# Substitutions in a helical minibinder against a quinoa repeat protein

The binder covers a mostly helical surface near the C-terminal end of the target sequence, which comes from the pentatricopeptide repeat-containing protein At1g64100-like of Chenopodium quinoa. All structures and outcomes here are computed, not measured, and may be mistaken.

Target: MVPNIITYNILIEGLCEAGKLREALDTFSSLTEKRLLPTIYTYNIVVKGLCETGFLNDAIELVGRMEENGCPPDECTYNIIIRGFLKGKDISKALELVTAMRSKKFVADAYTASLFFSLLTDHTVCDSDRALLQNYFKS

Starting binder, 72 residues: SEEEDEEQDELYIETIELLIRYLGKQFRRFRRAARAGDVEEAIRALGRYLYLAGLLAKKVAELIERMRRRRQ

Predicted complex (target, then binder):
Amino acid sequence: MVPNIITYNILIEGLCEAGKLREALDTFSSLTEKRLLPTIYTYNIVVKGLCETGFLNDAIELVGRMEENGCPPDECTYNIIIRGFLKGKDISKALELVTAMRSKKFVADAYTASLFFSLLTDHTVCDSDRALLQNYFKS
Amino acid sequence: SEEEDEEQDELYIETIELLIRYLGKQFRRFRRAARAGDVEEAIRALGRYLYLAGLLAKKVAELIERMRRRRQ
């Protein structure tokens, strides 16, 4: 029996869904030693898991490594990480990532866009962040 | 305060305007994709349009309810 990348993707996703992020990350890290190449799907599972558990800095670092490892972030990757920062109320970083997404001709999906518009009427968002959001949509 | 309520109502009005403009962009993207035979993009653009039209309806209803409560 020889596990392949598809086998590990299923395992990593299952560990993330079970709330076992540490085990998922250990399994992901072991792929290099096993001479298995993560796919875009592999990275997206791990990025999503990091975002959902609040490890936003680790998620952005991993997205940066995707380019270096020959697996450039896709539209799904950007939407996952942008939603992570939006839910974490880091508006300036989320808009920075939107700029990067748009430069690649990718678009926000409906859920990501809905989060942006909901923040415009959110009383917990400060005036400077709200102005940034408003300016982004006025062009 | 009444001043704060009026400011929040204005934020709703501005947000509704931006959302209407953004919906227009999604419809034009849908139309462009449909005319080009790009079925996947047409479906995605229409999906974004329909989902966010629901959000627009919600924001409009919230504004109307806020205005009604303030005038009572």

The target presents a largely nonpolar patch formed by Ala113, Phe117, Leu120 and Phe137, bordered by polar and charged side chains. The binder lays two helices across it. Each mutant is compared with the template, the best design so far. Substitutions are always in the binder, and the residues they touch are the target's.

## Asp9Asn, Arg44Lys and Ala53Ser

Binder Arg44, on the second helix, forms a salt bridge with target Glu75, while Asp9 and Ala53 make no steady contact. When these substitutions are applied, predicted binding stays about the same, and the template stands. Lys44 only grazes Glu75 and the other positions remain off the interface, suggesting that a firm bridge is dispensable.

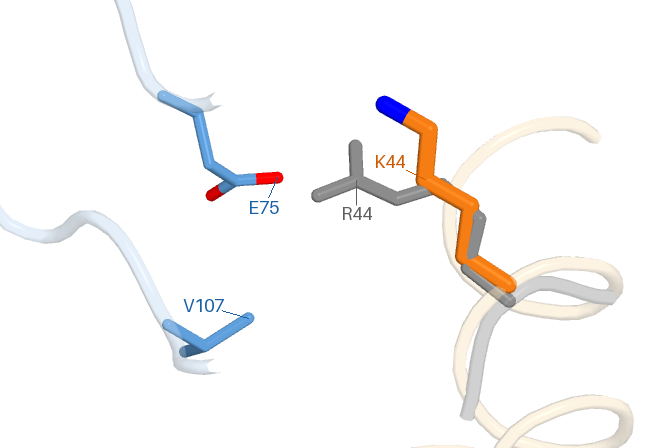
Binder Arg44Lys near target Glu75 and Val107, with the old side chain gray, the new one orange and target residues blue. These views use one predicted model apiece and draw its polar contacts as dashes; some don't hold up in repeat predictions, and the text doesn't count them.

## Leu11Tyr and Ile64Leu

Leu11, on the first helix, rests against target Arg130; Ile64 is off the interface. This mutant is predicted to be neutral for binding and is not kept. Tyr11 retains Arg130 and hydrogen-bonds to Asp127, but binder Glu7 now lies near that same acid. Repulsion may offset the new bond.

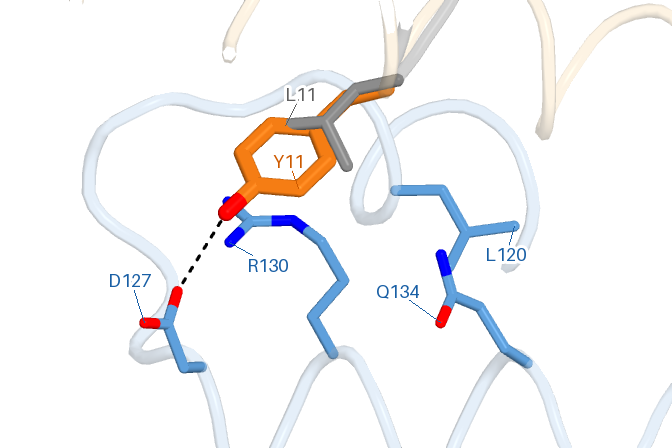
Leu11Tyr with target Leu120, Asp127, Arg130 and Gln134.

## Leu11Asn and Leu19Val

Leu11 lies on target Arg130, and Leu19, further along the helix, on Phe117. The predicted outcome is a large loss of binding. No reliable bound structure emerges, so the cause is uncertain, but both replacements offer less nonpolar surface than leucine.

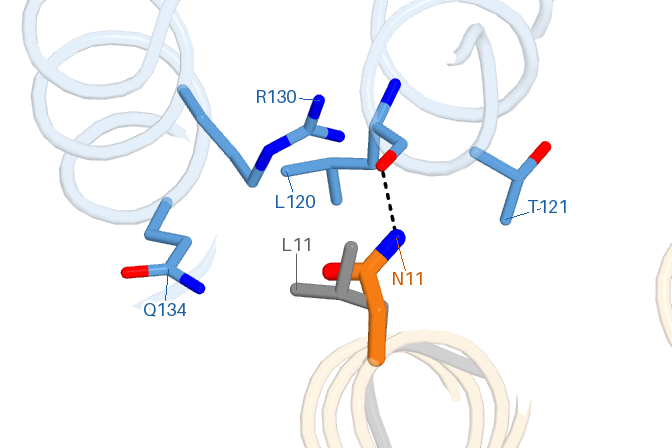
Leu11Asn with target Leu120, Thr121, Arg130 and Gln134.

## Leu19Val and Arg29Tyr

Leu19 contacts target Phe117, and Arg29 just brushes Val107. With both replaced, binding is expected to weaken sharply. Val19 still reaches Phe117, but Tyr29 finds no steady partner, and binder Tyr51 and Leu52 lose target Ser114. Valine, shorter and less suited to a helix, may change how the binder sits. It appears in both heavy losses, though never alone.

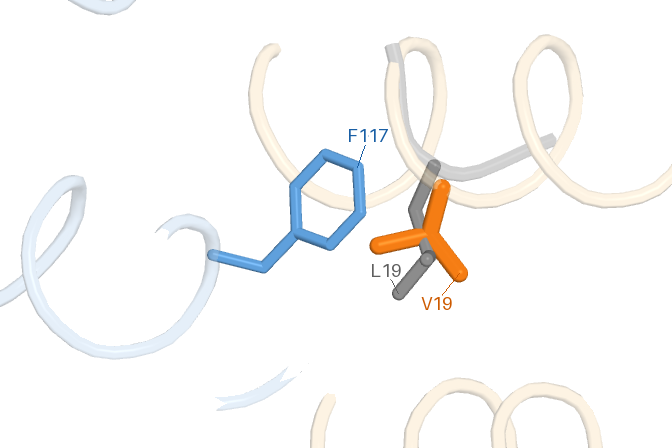
Leu19Val with target Phe117.

## Leu11Phe, Leu18Phe and Leu19Gln

Leu11 touches target Arg130, Leu18 nestles among Gln134, Phe137 and Lys138, and Leu19 meets Phe117. This is predicted to be a far worse binder. The model cannot place it with confidence. A rigid ring may crowd position 18, or a polar amide may suit Phe117 poorly, but the effects cannot be separated.

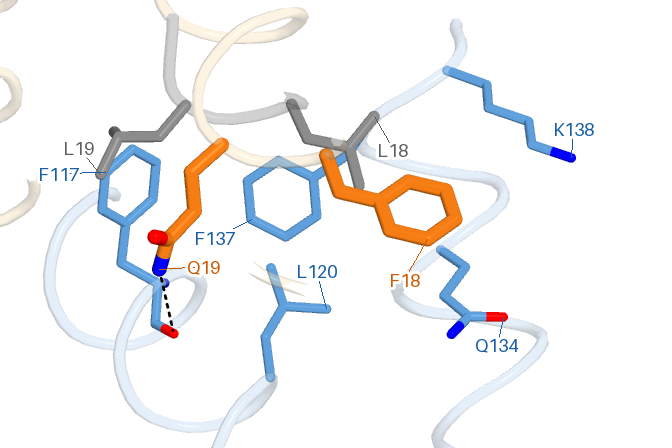
Leu18Phe and Leu19Gln with target Phe117, Leu120, Gln134, Phe137 and Lys138.

## Thr15Tyr and Lys59Asn

Thr15 fits against target Leu120 and Thr121, and Lys59 hydrogen-bonds to Thr121 from the second helix. The computed outcome is a steep drop in binding, with no dependable arrangement of the chains. Tyrosine may be too large for threonine's space, and asparagine too short to reach Thr121.

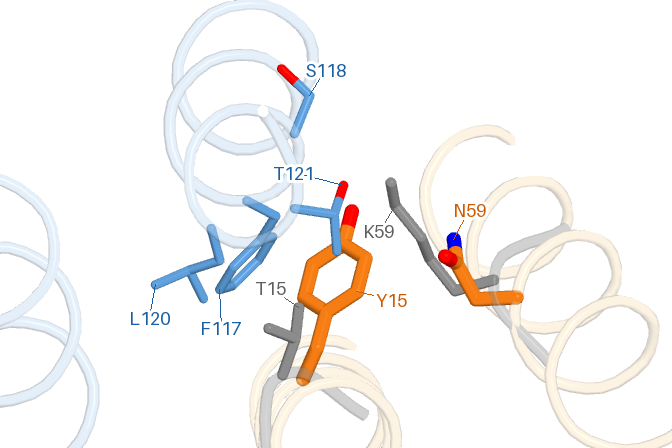
Thr15Tyr and Lys59Asn with target Phe117, Ser118, Leu120 and Thr121.

## Leu11Phe and Arg48Ser

Leu11 leans on target Arg130, while Arg48 lies across Asp109 and Ala110. When both change, binding is expected to weaken greatly. The bound structure is again uncertain. Since the similarly sized Tyr11 is tolerated, losing arginine's reach and charge beside Asp109 is a plausible cause, although Phe11 is not cleared.

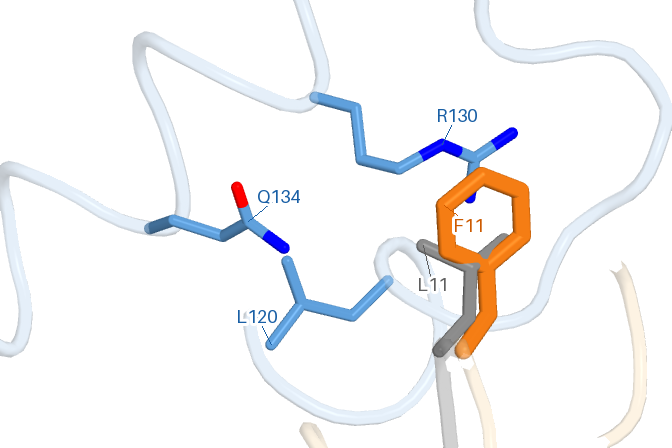
Leu11Phe with target Leu120, Arg130 and Gln134.

## Tyr12Gln, Tyr22His and Arg29Phe

Tyr12 covers target Thr121, Tyr22 spans Ala113, Phe117 and Phe137, and Arg29 skims Val107. The mutant is predicted to bind far less well, and it has no trustworthy docked position. Smaller, more polar histidine may cover the nonpolar patch poorly, though the other substitutions could contribute.

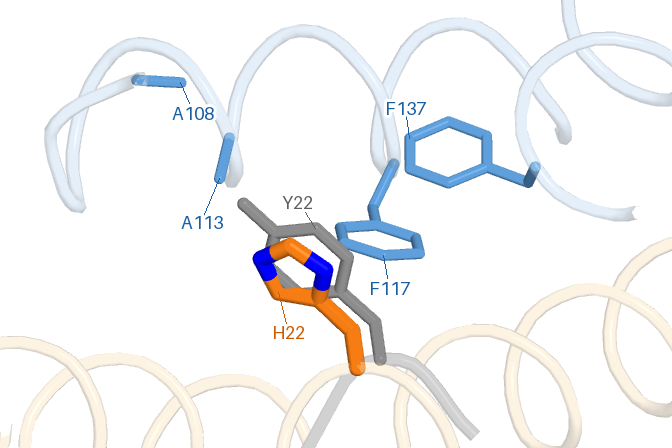
Tyr22His with target Ala108, Ala113, Phe117 and Phe137.

## Tyr12Arg and Thr15Leu

Both original residues touch target Thr121, and Thr15 also meets Leu120. The predicted result is a loss of binding. Leu15 keeps threonine's partners, but Arg12 hardly reaches Thr121. Binder Glu14 gains packing on Gln134, while Tyr22 loses Phe137, Tyr51 loses Ser114 and Lys59 loses its hydrogen bond. Extra bulk at 15, or the missing ring at 12, may shift the binder.

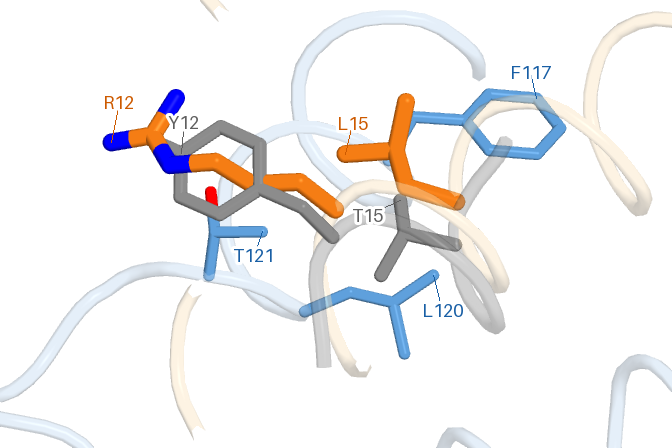
Thr15Leu and Tyr12Arg with target Phe117, Leu120 and Thr121.

## Leu19Met and Arg44Tyr

Leu19 sits on target Phe117, and Arg44 pairs with Glu75. With these substitutions, modelled binding weakens. Met19 keeps Phe117, but Tyr44 only brushes Glu75, Val107 and Asp109. Binder Arg21 gains a hydrogen bond to the Lys138 backbone and Arg29 settles on Val107, yet Tyr51 and Leu52 leave Ser114. Unlike lysine, tyrosine removes the positive charge near target acids, which may explain the loss.

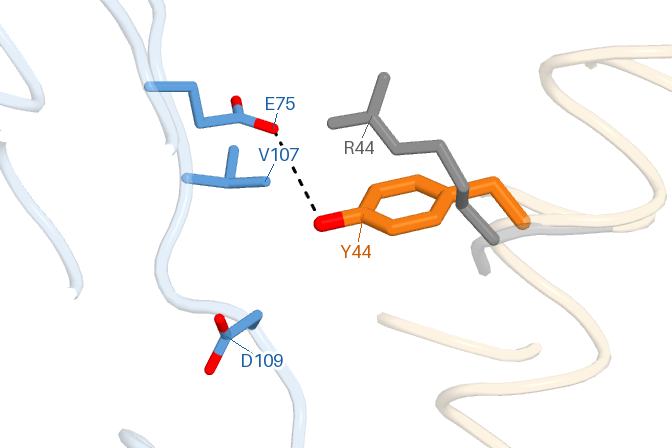
Arg44Tyr with target Glu75, Val107 and Asp109.

## Glu7Arg and Leu55Phe

Glu7, early in the first helix, has no steady partner, and Leu55, on the second, touches target Ser114. This is expected to be a better binder, and it becomes the template. Arg7 forms a salt bridge with Asp127, although it also approaches the like-charged Arg130. Phe55 reaches Ser114, Phe117 and Ser118, while binder Tyr51 gives up Ser114. The larger ring plausibly fills space beside Phe117, but either substitution could account for the gain.

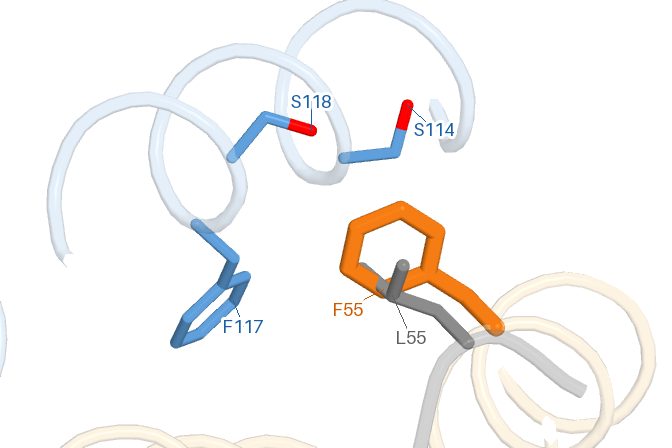
Leu55Phe with target Ser114, Phe117 and Ser118.

## Arg7Glu and Leu11Arg

Arg7 bridges to target Asp127, and Leu11 lies against Arg130. The computed outcome is no real change in binding, so the template stays. Glu7 makes no steady contact, and Arg11 rests on Arg130 despite their shared charge. Losing the bridge costs little here, which points to Phe55 as the main source of the preceding gain, unless Arg11 compensates.

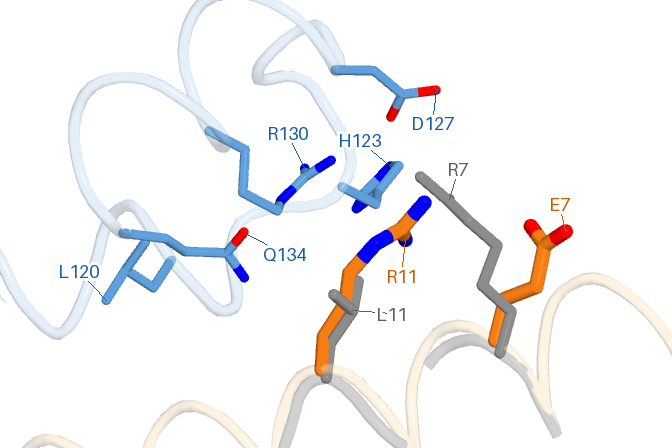
Leu11Arg and Arg7Glu with target Leu120, His123, Asp127, Arg130 and Gln134.

## Leu11Arg and Leu19Met

The template's leucines contact target Arg130 and Phe117, respectively. When both are replaced, binding is expected to hold about level, and neither change is kept. Arg11 and Met19 retain those partners, again with like charges close at position 11. Binder Arg7 disengages from Asp127 and Arg130, and Phe55 loses Ser118. Methionine seems long and nonpolar enough to stand in for leucine, making Arg44Tyr the likelier cause of the earlier loss with Met19.

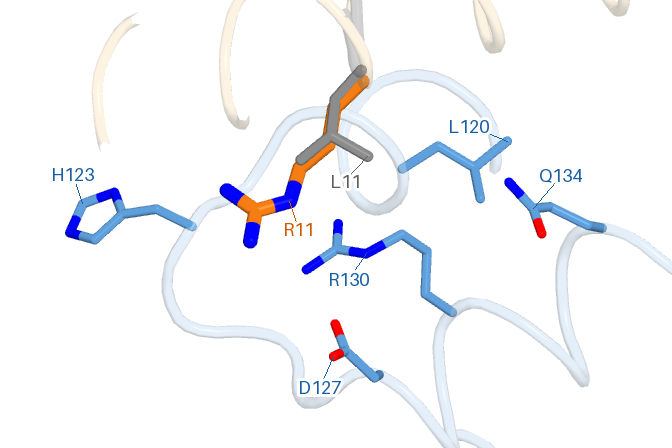
Leu11Arg with target Leu120, His123, Asp127, Arg130 and Gln134.

## Leu23Ile, Arg29Trp and Ala53Ser

Leu23 and Ala53 have no steady target contact, and Arg29 grazes Val107 in a target loop. This mutant is predicted to bind better, and all its substitutions enter the template. Trp29 packs against Val107, and binder Leu52 gains Ala110; Ile23 and Ser53 stay off the interface. The broad indole ring on a nonpolar valine is the most direct explanation, though it is not isolated. Tyr29 makes no such steady contact, and both it and Phe29 occur only alongside other interface changes.

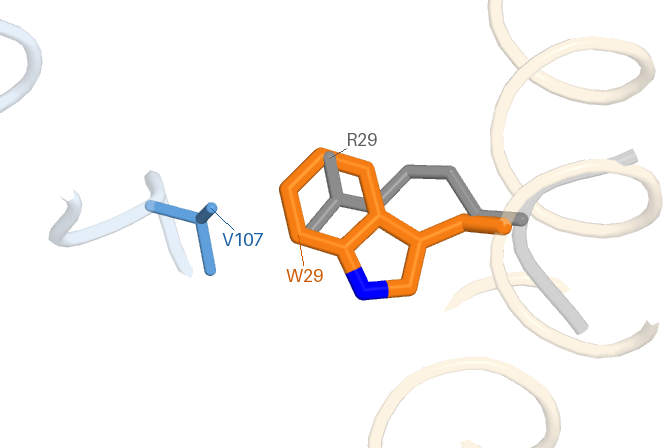
Arg29Trp with target Val107.

## Gln8Met, Ile64Leu and Arg71Ala

Gln8 hydrogen-bonds to the backbone of target Thr121, while Ile64 and Arg71 lack steady partners. The expected outcome is essentially unchanged binding, and the template is retained. Met8 packs on Thr121, apparently trading a polar contact for a comparable nonpolar one. Leu64 and Ala71 remain uninvolved.

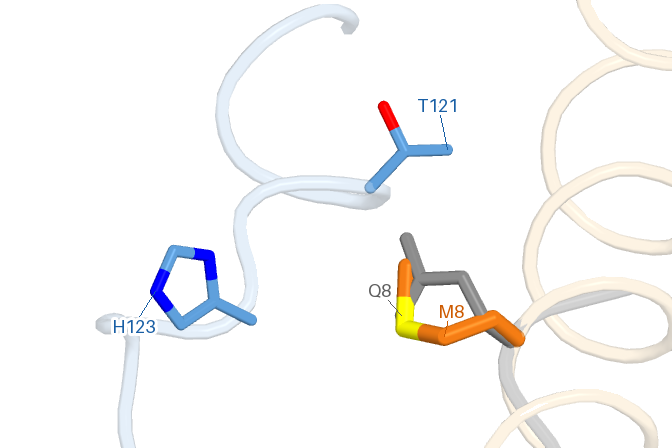
Gln8Met with target Thr121 and His123.

## Gln8Met and Arg21Asn

Gln8 bonds to the target's Thr121 backbone, and Arg21 has no lasting contact. With both substituted, predicted binding stays much the same, as does the template. Met8 again rests on Thr121, and Asn21 only skims Phe137, so the hydrogen bond at position 8 looks replaceable.

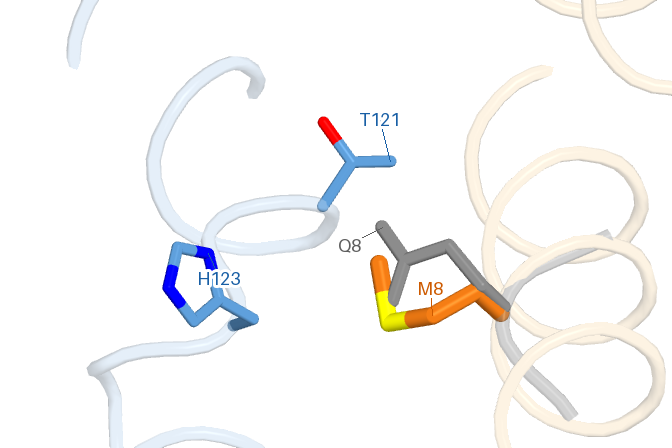
Gln8Met beside target Thr121 and His123.

## Leu11Trp and Arg48Met

Leu11 meets target Arg130, and Arg48 covers Asp109 and Ala110. This is predicted to be a worse binder. Trp11 adds His123 to its Arg130 contact, and Met48 keeps arginine's partners. However, binder Gln8 loses its hydrogen bond, Trp29 leaves Val107 and Leu52 leaves Ala110. The bulky ring may displace the binder, or position 48 may need its charge, which would also fit the Ser48 result.

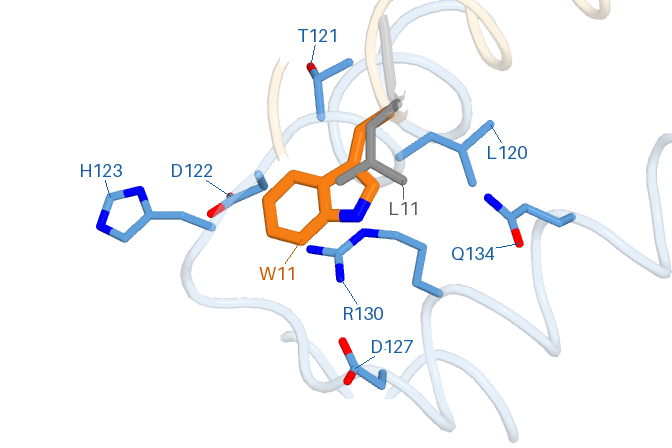
Leu11Trp with target Leu120, Thr121, Asp122, His123, Asp127, Arg130 and Gln134.

## Leu11Tyr and Leu46Phe

Leu11 lies on target Arg130, and Leu46 is off the interface. The predicted outcome is no appreciable change in binding, and the mutant is not adopted. Tyr11 keeps Arg130 and again hydrogen-bonds to Asp127, while Phe46 finds no partner. With Glu7 now absent, repulsion from it cannot explain the flat result; an exposed hydrogen bond may simply add little.

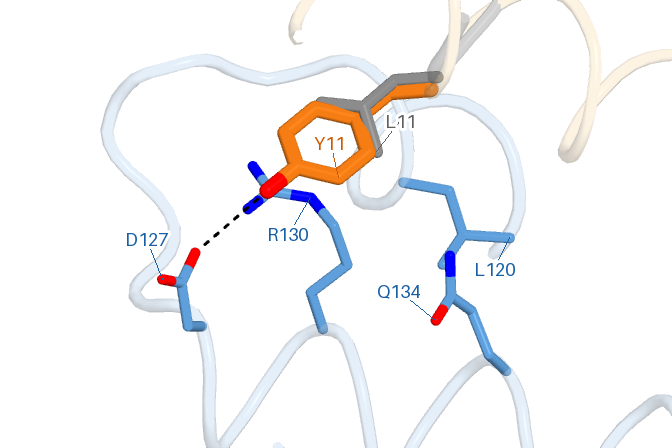
Leu11Tyr beside target Leu120, Asp127, Arg130 and Gln134.

## What the target wants

The best design carries Glu7Arg, Leu23Ile, Arg29Trp, Ala53Ser and Leu55Phe. It is predicted to bind far better than the start, with a confidently modelled interface.

Final binder: SEEEDERQDELYIETIELLIRYIGKQFRWFRRAARAGDVEEAIRALGRYLYLSGFLAKKVAELIERMRRRRQ

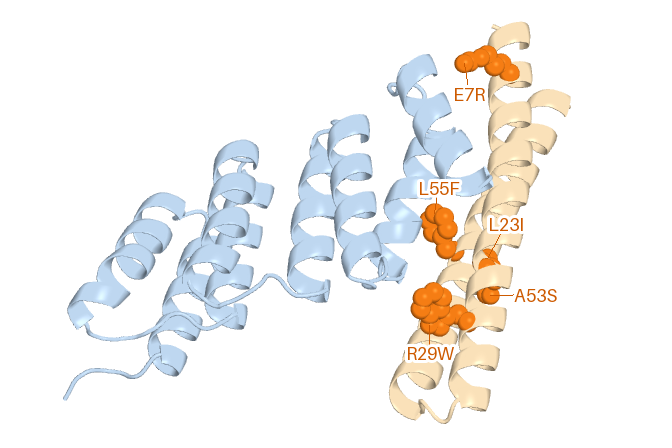
The whole final complex, with the target pale blue, the binder pale orange and side chains that differ from the start as orange spheres.

The predictions favor close packing around target Phe117, which binder Thr15, Leu19, Tyr22 and Phe55 all touch in the final design. They favor a compact residue at 15, leucine or methionine at 19, and aromatic rings at 22 and 55. Leu18 against target Phe137, Tyr12 and Lys59 at Thr121, and Tyr51 and Leu52 around Ala110 are worth preserving, while Trp29 extends the nonpolar contact to Val107. Positive side chains at 44 and 48 appear to suit target Glu75 and Asp109.

The polar rim is more forgiving. Position 8 accepts glutamine or methionine, position 11 accepts leucine, tyrosine or arginine, and bonds to target Asp127 show no clear benefit of their own.

Every substitution is tested in company, so the cautions are inferences. The predictions disfavor short or polar residues at 19, added bulk at 15 or 18, asparagine, phenylalanine or tryptophan at 11, loss of the rings at 12 and 22, and removal of the positive charge at 44, 48 or 59.